Interviewer: What is the target?

Designer: A phage protein from Pseudomonadota, or possibly one domain of it. The site combines a helical face, a short strand and an adjoining loop.

Interviewer: The target sequence is: MQKLTLDYIKSLIVNADYQRFGDALTVCVLTLKNGFTVTGESACINKADFDADIGQKIAYDNAVEKIWQLEGYLAVQRKYEAAL

The starting design, a 94-residue minibinder, is: SEEVDFEGVETIEELREALRELLRNFRRAYRKAKASGDEEKIRKAYNESRRQLLAVADINPIARKVWRAIARIVQNALGFEDFLELLEEFIDEL

This is the structural model for those sequences.
Amino acid sequence: MQKLTLDYIKSLIVNADYQRFGDALTVCVLTLKNGFTVTGESACINKADFDADIGQKIAYDNAVEKIWQLEGYLAVQRKYEAAL
Amino acid sequence: SEEVDFEGVETIEELREALRELLRNFRRAYRKAKASGDEEKIRKAYNESRRQLLAVADINPIARKVWRAIARIVQNALGFEDFLELLEEFIDEL
Repeated sequence: MQKLTLDYIKSLIVNADYQRFGDALTVCVLTLKNGFTVTGESACINKADFDADIGQKIAYDNAVEKIWQLEGYLAVQRKYEAAL
Repeated sequence: SEEVDFEGVETIEELREALRELLRNFRRAYRKAKASGDEEKIRKAYNESRRQLLAVADINPIARKVWRAIARIVQNALGFEDFLELLEEFIDEL
């Protein structure tokens, strides 16, 4: 794969689980096609301003960032192995 | 309309200007909601403004490079007025 895209990264996700802890913390757990999981978190400093959709969005985006790093590593590893 | 186009933004200068227009829209929404005296309308306008700002990083590749700063503004602001001030400072430093 010459270039990773957001659409490709999202295609790897088969499940998203969200959990609120207390009044301000949201945790997202993404399960990938191969069964691997990644997590992302978000916290609102002012608890009175907490919004579930905003918390979930940011927690999701933080988890997706980890998938980008994993896929980036795999792409480099595959290129290295192909050159052996 | 008051909708700001982020899809056609190709430079940091264009992004800064588009974000300034978005900030002007948020300020109008804040003033309108505040004038109503209705706390629920203020909260709704604030949440909608935060959602619109977060969405910019999904639309524009340059904004995506700074999505963490955008997310930090959205979650760390101490209210609507503080959010507007933090966003203005971010835009000025962009």

How do they meet?

Designer: Mainly through the binder's second and third helices, which cover the target's I54 and I58, the polar residues around them, and the stretch from S42 to N46. Every structure and binding outcome here is computed, not measured. Each trial makes one swap in the baseline, the best design so far.

Interviewer: The first trial is Q75I. Is that a predicted gain or loss for binding?

Designer: Seemingly a loss. The binder's Q75, in helix 3, hydrogen-bonds to the target's S42, rests against A43, C44 and I58, and makes a backbone-to-backbone bond with I45. With isoleucine, the binder cannot be placed reliably. I infer that this spot needs a side chain with a polar tip.

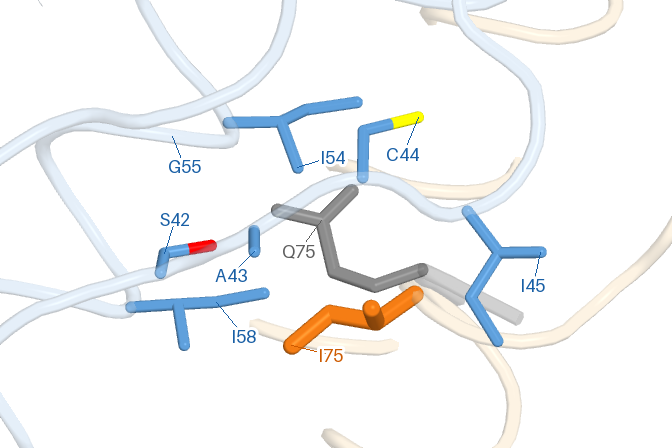
Q75I near the target's S42 to I45 and I58, with the old side chain gray, the new one orange and target residues blue. Throughout, dashed lines are the polar contacts of just the one model drawn; only those that persist from model to model count as bonds in the text.

Interviewer: True or false: N76S is expected to cost some binding.

Designer: False; predicted binding is retained. The binder's N76 lies against the target's I45, which the smaller serine only grazes, while the binder's V74 picks up the target's I58. With no clear gain, asparagine stays.

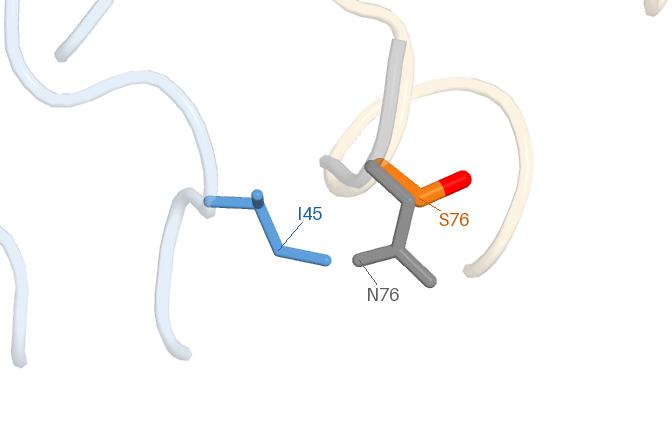
N76S beside the target's I45.

Interviewer: Does R64V make the modelled association less stable?

Designer: Yes, much less. The binder's R64, in helix 3, has no persistent contact with the target, yet the valine variant has no dependable binding arrangement. The contacts don't explain this.

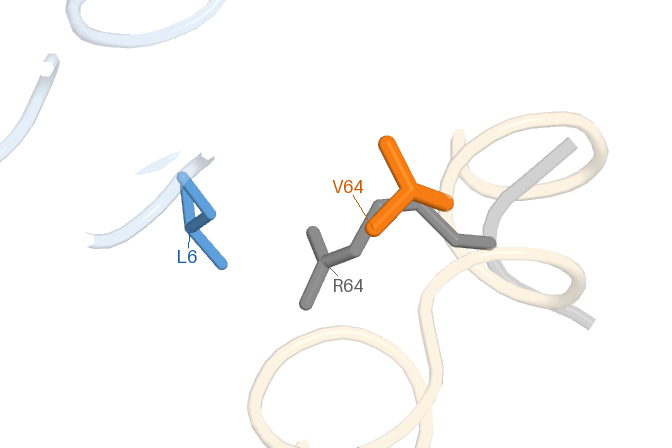
R64V with the target's L6.

Interviewer: Is E48K a predicted improvement or a regression?

Designer: Neither; it performs on par. Position 48 is in the binder's helix 2, and neither glutamate nor lysine engages the target steadily. That is probably why reversing the charge matters so little.

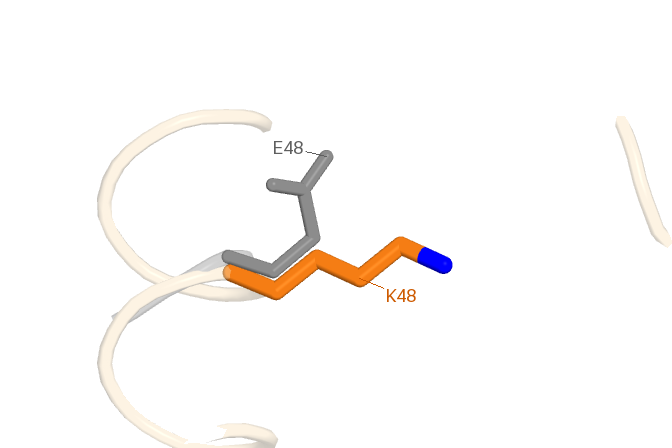
E48K, with no target residue close enough to be drawn.

Interviewer: Does R68K leave predicted affinity intact?

Designer: Yes, essentially. The binder's R68, in helix 3, hydrogen-bonds to the target's N62. Lysine keeps the positive charge but drops that bond and just brushes the target's E65. The bond seems dispensable in this design, though the swap earns no place in the baseline.

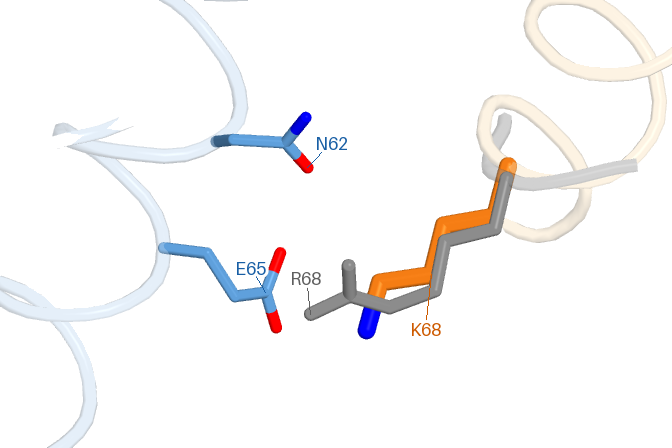
R68K with the target's N62 and E65.

Interviewer: In the predictions, is N47H a gain or a loss?

Designer: Seemingly a wash. The binder's N47, in helix 2, touches and hydrogen-bonds to the target's D51. Histidine spreads over the target's D51, D53 and I54 and bonds to D53 instead. The salt bridge to D51 passes from the binder's R51 to its R50, and its V74 gains the target's I58. The contacts are rearranged without apparent benefit, so N47 stays.

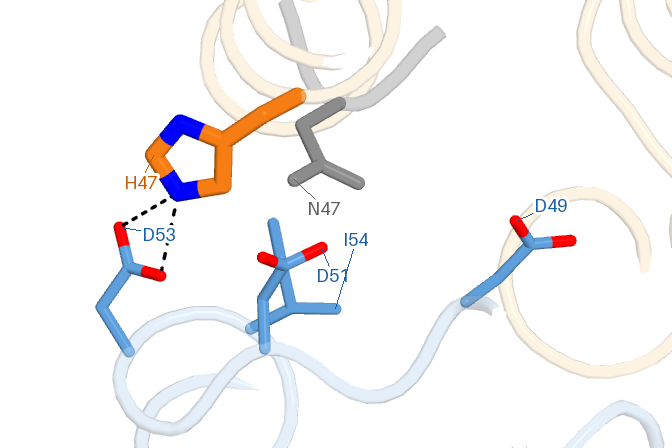
N47H among the target's D49, D51, D53 and I54.

Interviewer: True or false: the model has L54M giving up some binding.

Designer: True, predicted binding is lost. The binder's L54, in helix 2, sits against the target's I54 and I58, a hydrophobic patch. Methionine is hydrophobic too, but longer and more flexible, and the complex becomes uncertain with it. Shape may matter here as well as greasiness.

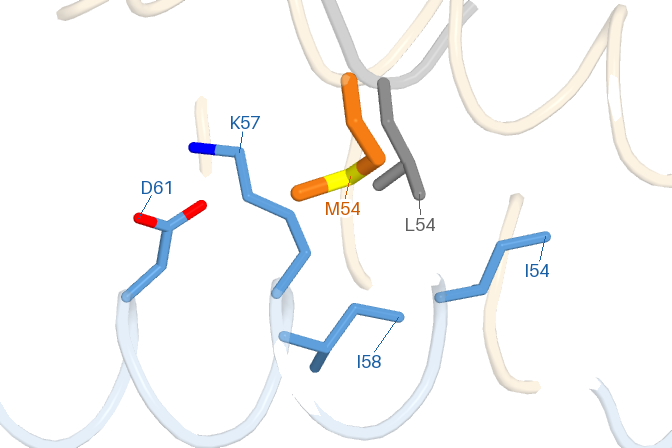
L54M facing the target's I54, K57, I58 and D61.

Interviewer: Does L54F make the computed association less stable?

Designer: Yes, far less. No trustworthy arrangement emerges, so I can't say what the ring touches. Plausibly, a large, flat side chain cannot nestle against the target's two isoleucines as the binder's leucine does.

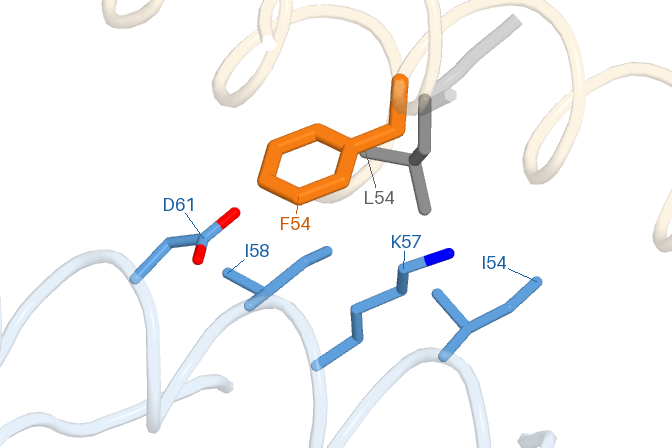
L54F facing the target's I54, K57, I58 and D61.

Interviewer: Is Y46F modelled as an improvement or a regression?

Designer: Neither; it is level with the baseline. Either ring at this helix 2 position leans on the target's D49, so the hydroxyl appears unnecessary. The backbone bond from the binder's L78 to the target's N46 disappears without an evident penalty. Tyrosine is kept.

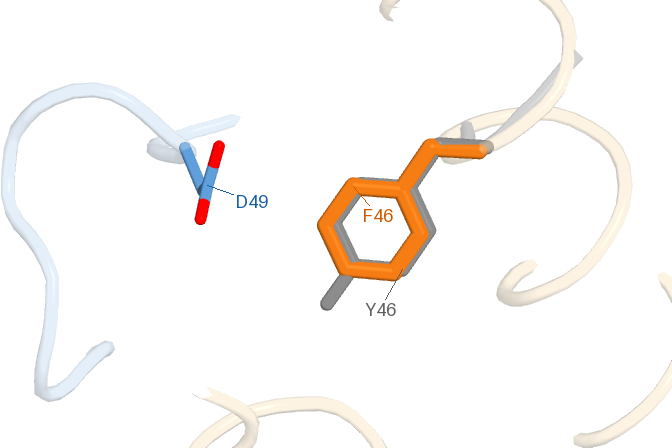
Y46F against the target's D49.

Interviewer: Is the expected affinity intact with R64G?

Designer: Yes, predicted affinity is about the same, and R64 stays. Like the binder's arginine, glycine makes no lasting contact with the target. So the valine result probably reflects something about valine, perhaps its branching next to the backbone, rather than a need for arginine. Helix preference alone would not explain it, since glycine is also poor in helices.

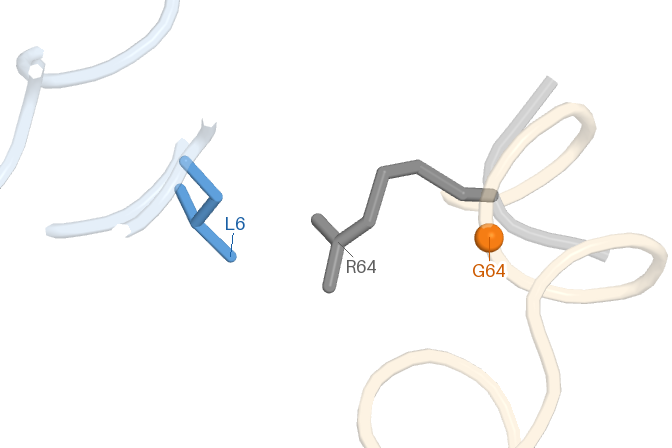
R64G with the target's L6.

Interviewer: Would you call L54G a predicted gain or loss?

Designer: Seemingly a loss. Glycine removes the side chain that covers the target's I54 and I58, and the binder's position becomes doubtful. A longer side chain, a bulkier one and none at all each fare worse, which suggests that leucine's particular shape suits this patch. The baseline is still the starting design.

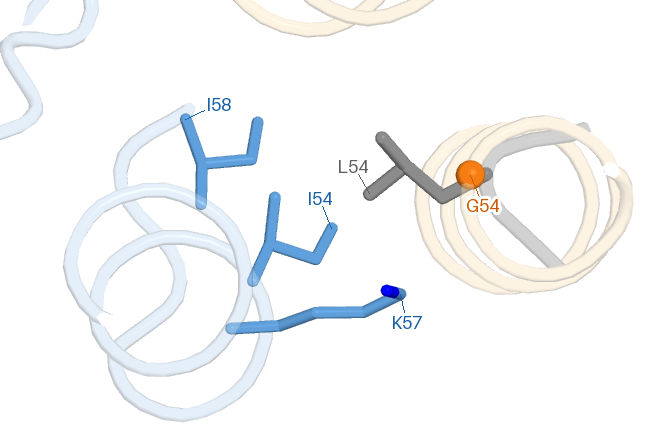
L54G opposite the target's I54, K57 and I58.

Interviewer: True or false: W67R is predicted to cost some binding.

Designer: False; it gains binding in the model. The binder's W67, in helix 3, lies on the target's D61 and N62 and hydrogen-bonds to E65. Arginine still lies along D61, but hydrogen-bonds to N62 and forms a salt bridge with E65. A long, positive side chain likely suits this acidic stretch better than an aromatic ring. R67 enters the baseline.

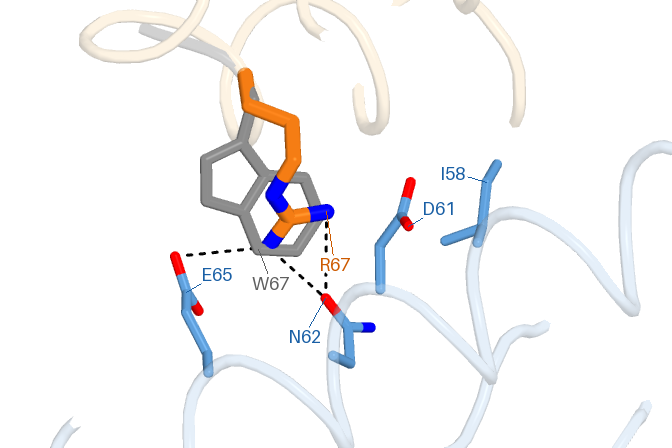
W67R with the target's I58, D61, N62 and E65.

Interviewer: Does Q75E make the modelled association less stable?

Designer: No, it is predicted to become much more stable. The binder's glutamate keeps glutamine's hydrogen bond to the target's S42, the contacts with A43 and I58, and the backbone pairing with I45. It gives up C44, but fits against S42 and adds a hydrogen bond to the backbone of A43.

Interviewer: Why would a charge help there?

Designer: It forms no salt bridge, so my inference concerns hydrogen bonding. Glutamate has nearly glutamine's shape, but both oxygens at its tip are strong acceptors, well suited to a serine hydroxyl and a backbone NH. Isoleucine offers no such tip, which fits its result too. E75 joins R67 in the baseline.

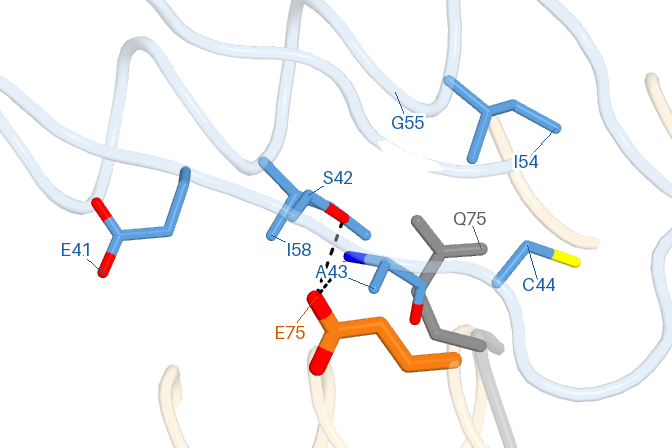
Q75E beside the target's E41 to C44, I54 and I58.

Interviewer: Is R51K a computed improvement or a regression?

Designer: Neither; it performs on par. The binder's R51, in helix 2, forms a salt bridge with the target's D51 and touches I54. Lysine does both and adds a bridge to D53, while the binder's N47 loses touch with the target's I54. The extra charge pairing brings no clear advantage and is not carried forward.

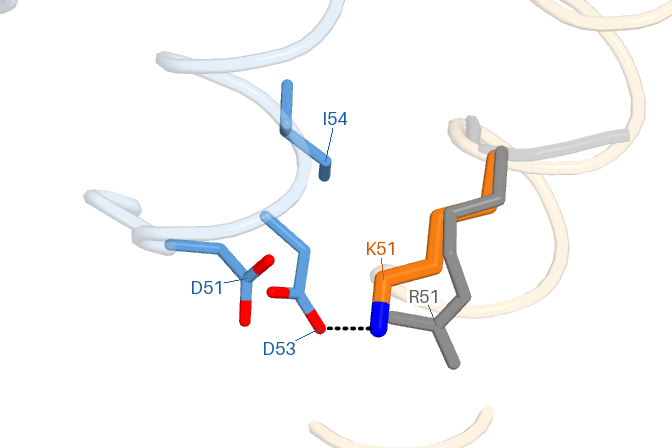
R51K with the target's D51, D53 and I54.

Interviewer: Does R51L leave predicted affinity intact?

Designer: Yes, it holds. Leucine gives up the salt bridge and rests on the target's D53 and I54, while the binder's A71 comes away from the target's I58. Exposed salt bridges compete with water and often contribute little, which may be the case here. The baseline is unchanged.

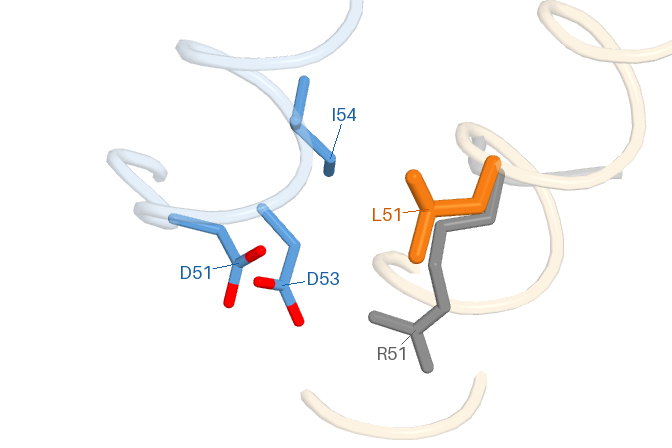
R51L with the target's D51, D53 and I54.

Interviewer: And R51M: a gain or a loss in the predictions?

Designer: Seemingly a gain. Methionine also forgoes the salt bridge, but lies across the target's D53, I54 and K57. The binder's D58 now touches the target's L6, and its G79 backbone bonds to the target's D49, although its A71 again loses the target's I58. Arginine, lysine and leucine all miss K57, so a long, uncharged side chain may cover this surface better. The changes elsewhere could contribute as well. M51 goes into the baseline.

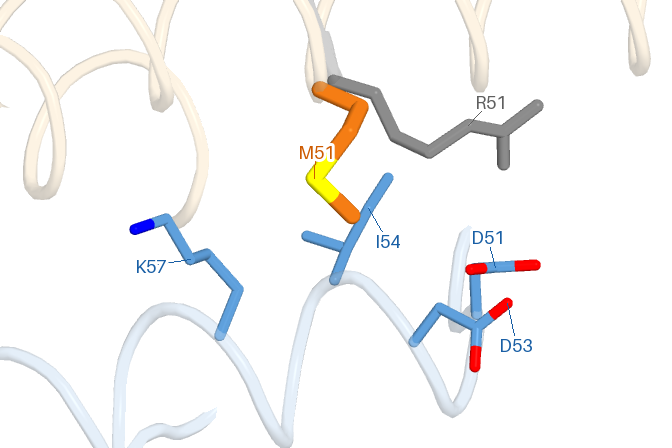
R51M with the target's D51, D53, I54 and K57.

Interviewer: True or false: R67W is expected to cost this baseline some binding.

Designer: True, a great deal of predicted binding is lost. Tryptophan touches the target's I58, D61 and N62, but lacks arginine's bond to N62 and bridge to E65. The binder's R64 takes up a bridge to E65 and leaves the target's W68. The binder's R68 loses its own bridge to E65, and its D58 loses the target's L6. Arginine at 67 appears to support a wider network, and it stays.

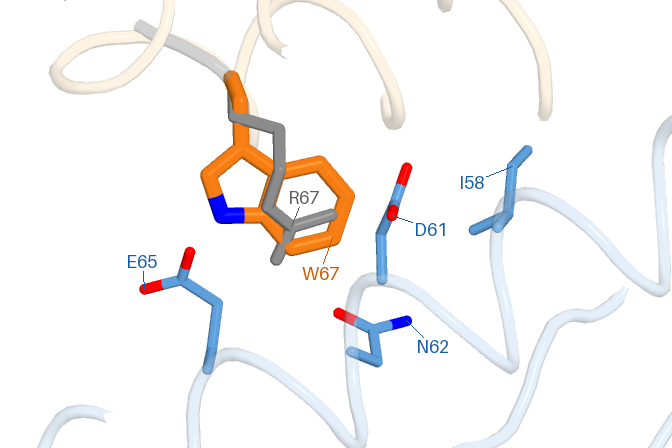
R67W with the target's I58, D61, N62 and E65.

Interviewer: Does V74Y make the computed association less stable?

Designer: Yes, far less. The binder's V74, in helix 3, touches only the target's I58. Tyrosine reaches the target's C44, I54 and I58 and hydrogen-bonds to the backbone of D51, and the binder's A71 regains I58. But the binder's E75 no longer nestles against the target's S42, and its D58 and R64 lose the target's L6 and W68. I suspect the ring's bulk shifts the binder, costing more than its new contacts supply.

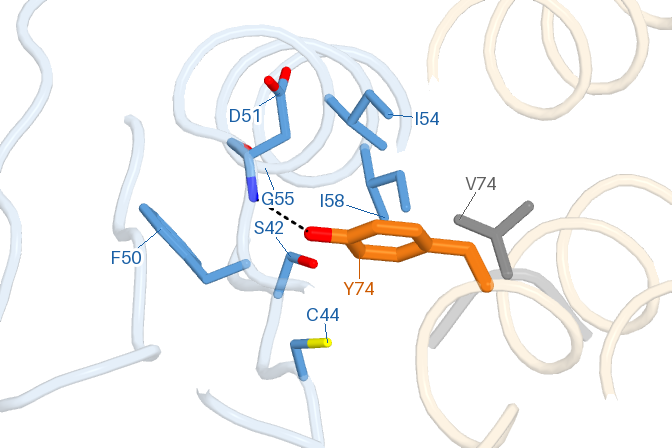
V74Y among the target's S42, C44, F50, D51, I54, G55 and I58.

Interviewer: Which design comes out best overall?

Designer: The one carrying W67R, Q75E and R51M. Its modelled interface is well defined, and it is predicted to bind far better than the start.

Its sequence is: SEEVDFEGVETIEELREALRELLRNFRRAYRKAKASGDEEKIRKAYNESRMQLLAVADINPIARKVRRAIARIVENALGFEDFLELLEEFIDEL

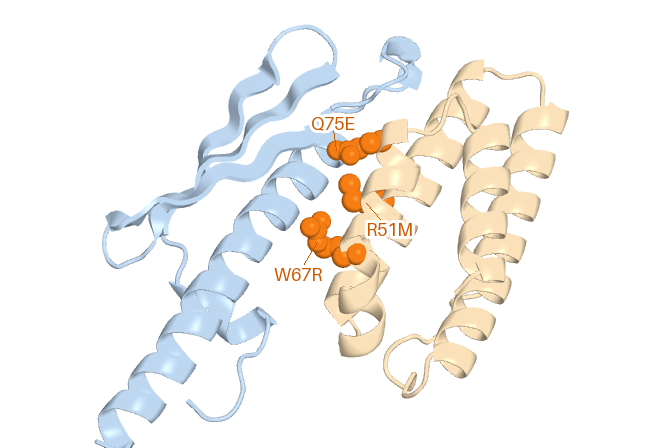
The whole final complex, with the target pale blue, the binder pale orange and the side chains that differ from the start as orange spheres.

Interviewer: What does this target want from a binder?

Designer: The predictions favor a closely fitted hydrophobic center flanked by well-placed polar groups. In the center, the binder's L54 and V74 meet the target's I58, while a long, uncharged M51 covers the target's D53, I54 and K57. On one side, they favor glutamate at binder position 75, bonding to the target's S42 and the backbone of A43. On the other, they favor arginine at 67, pairing with the target's N62 and E65. Binder positions 46, 47, 48, 68 and 76 each tolerate the one alternative tried.

Interviewer: And what should a binder avoid?

Designer: The predictions disfavor aromatic rings at binder positions 54, 67 and 74, methionine or glycine at 54, isoleucine at 75 and, for unclear reasons, valine at 64. Nor do they reward extra contacts for their own sake: another salt bridge at 51 adds nothing evident, and a larger footprint at 74 comes with much weaker predicted binding.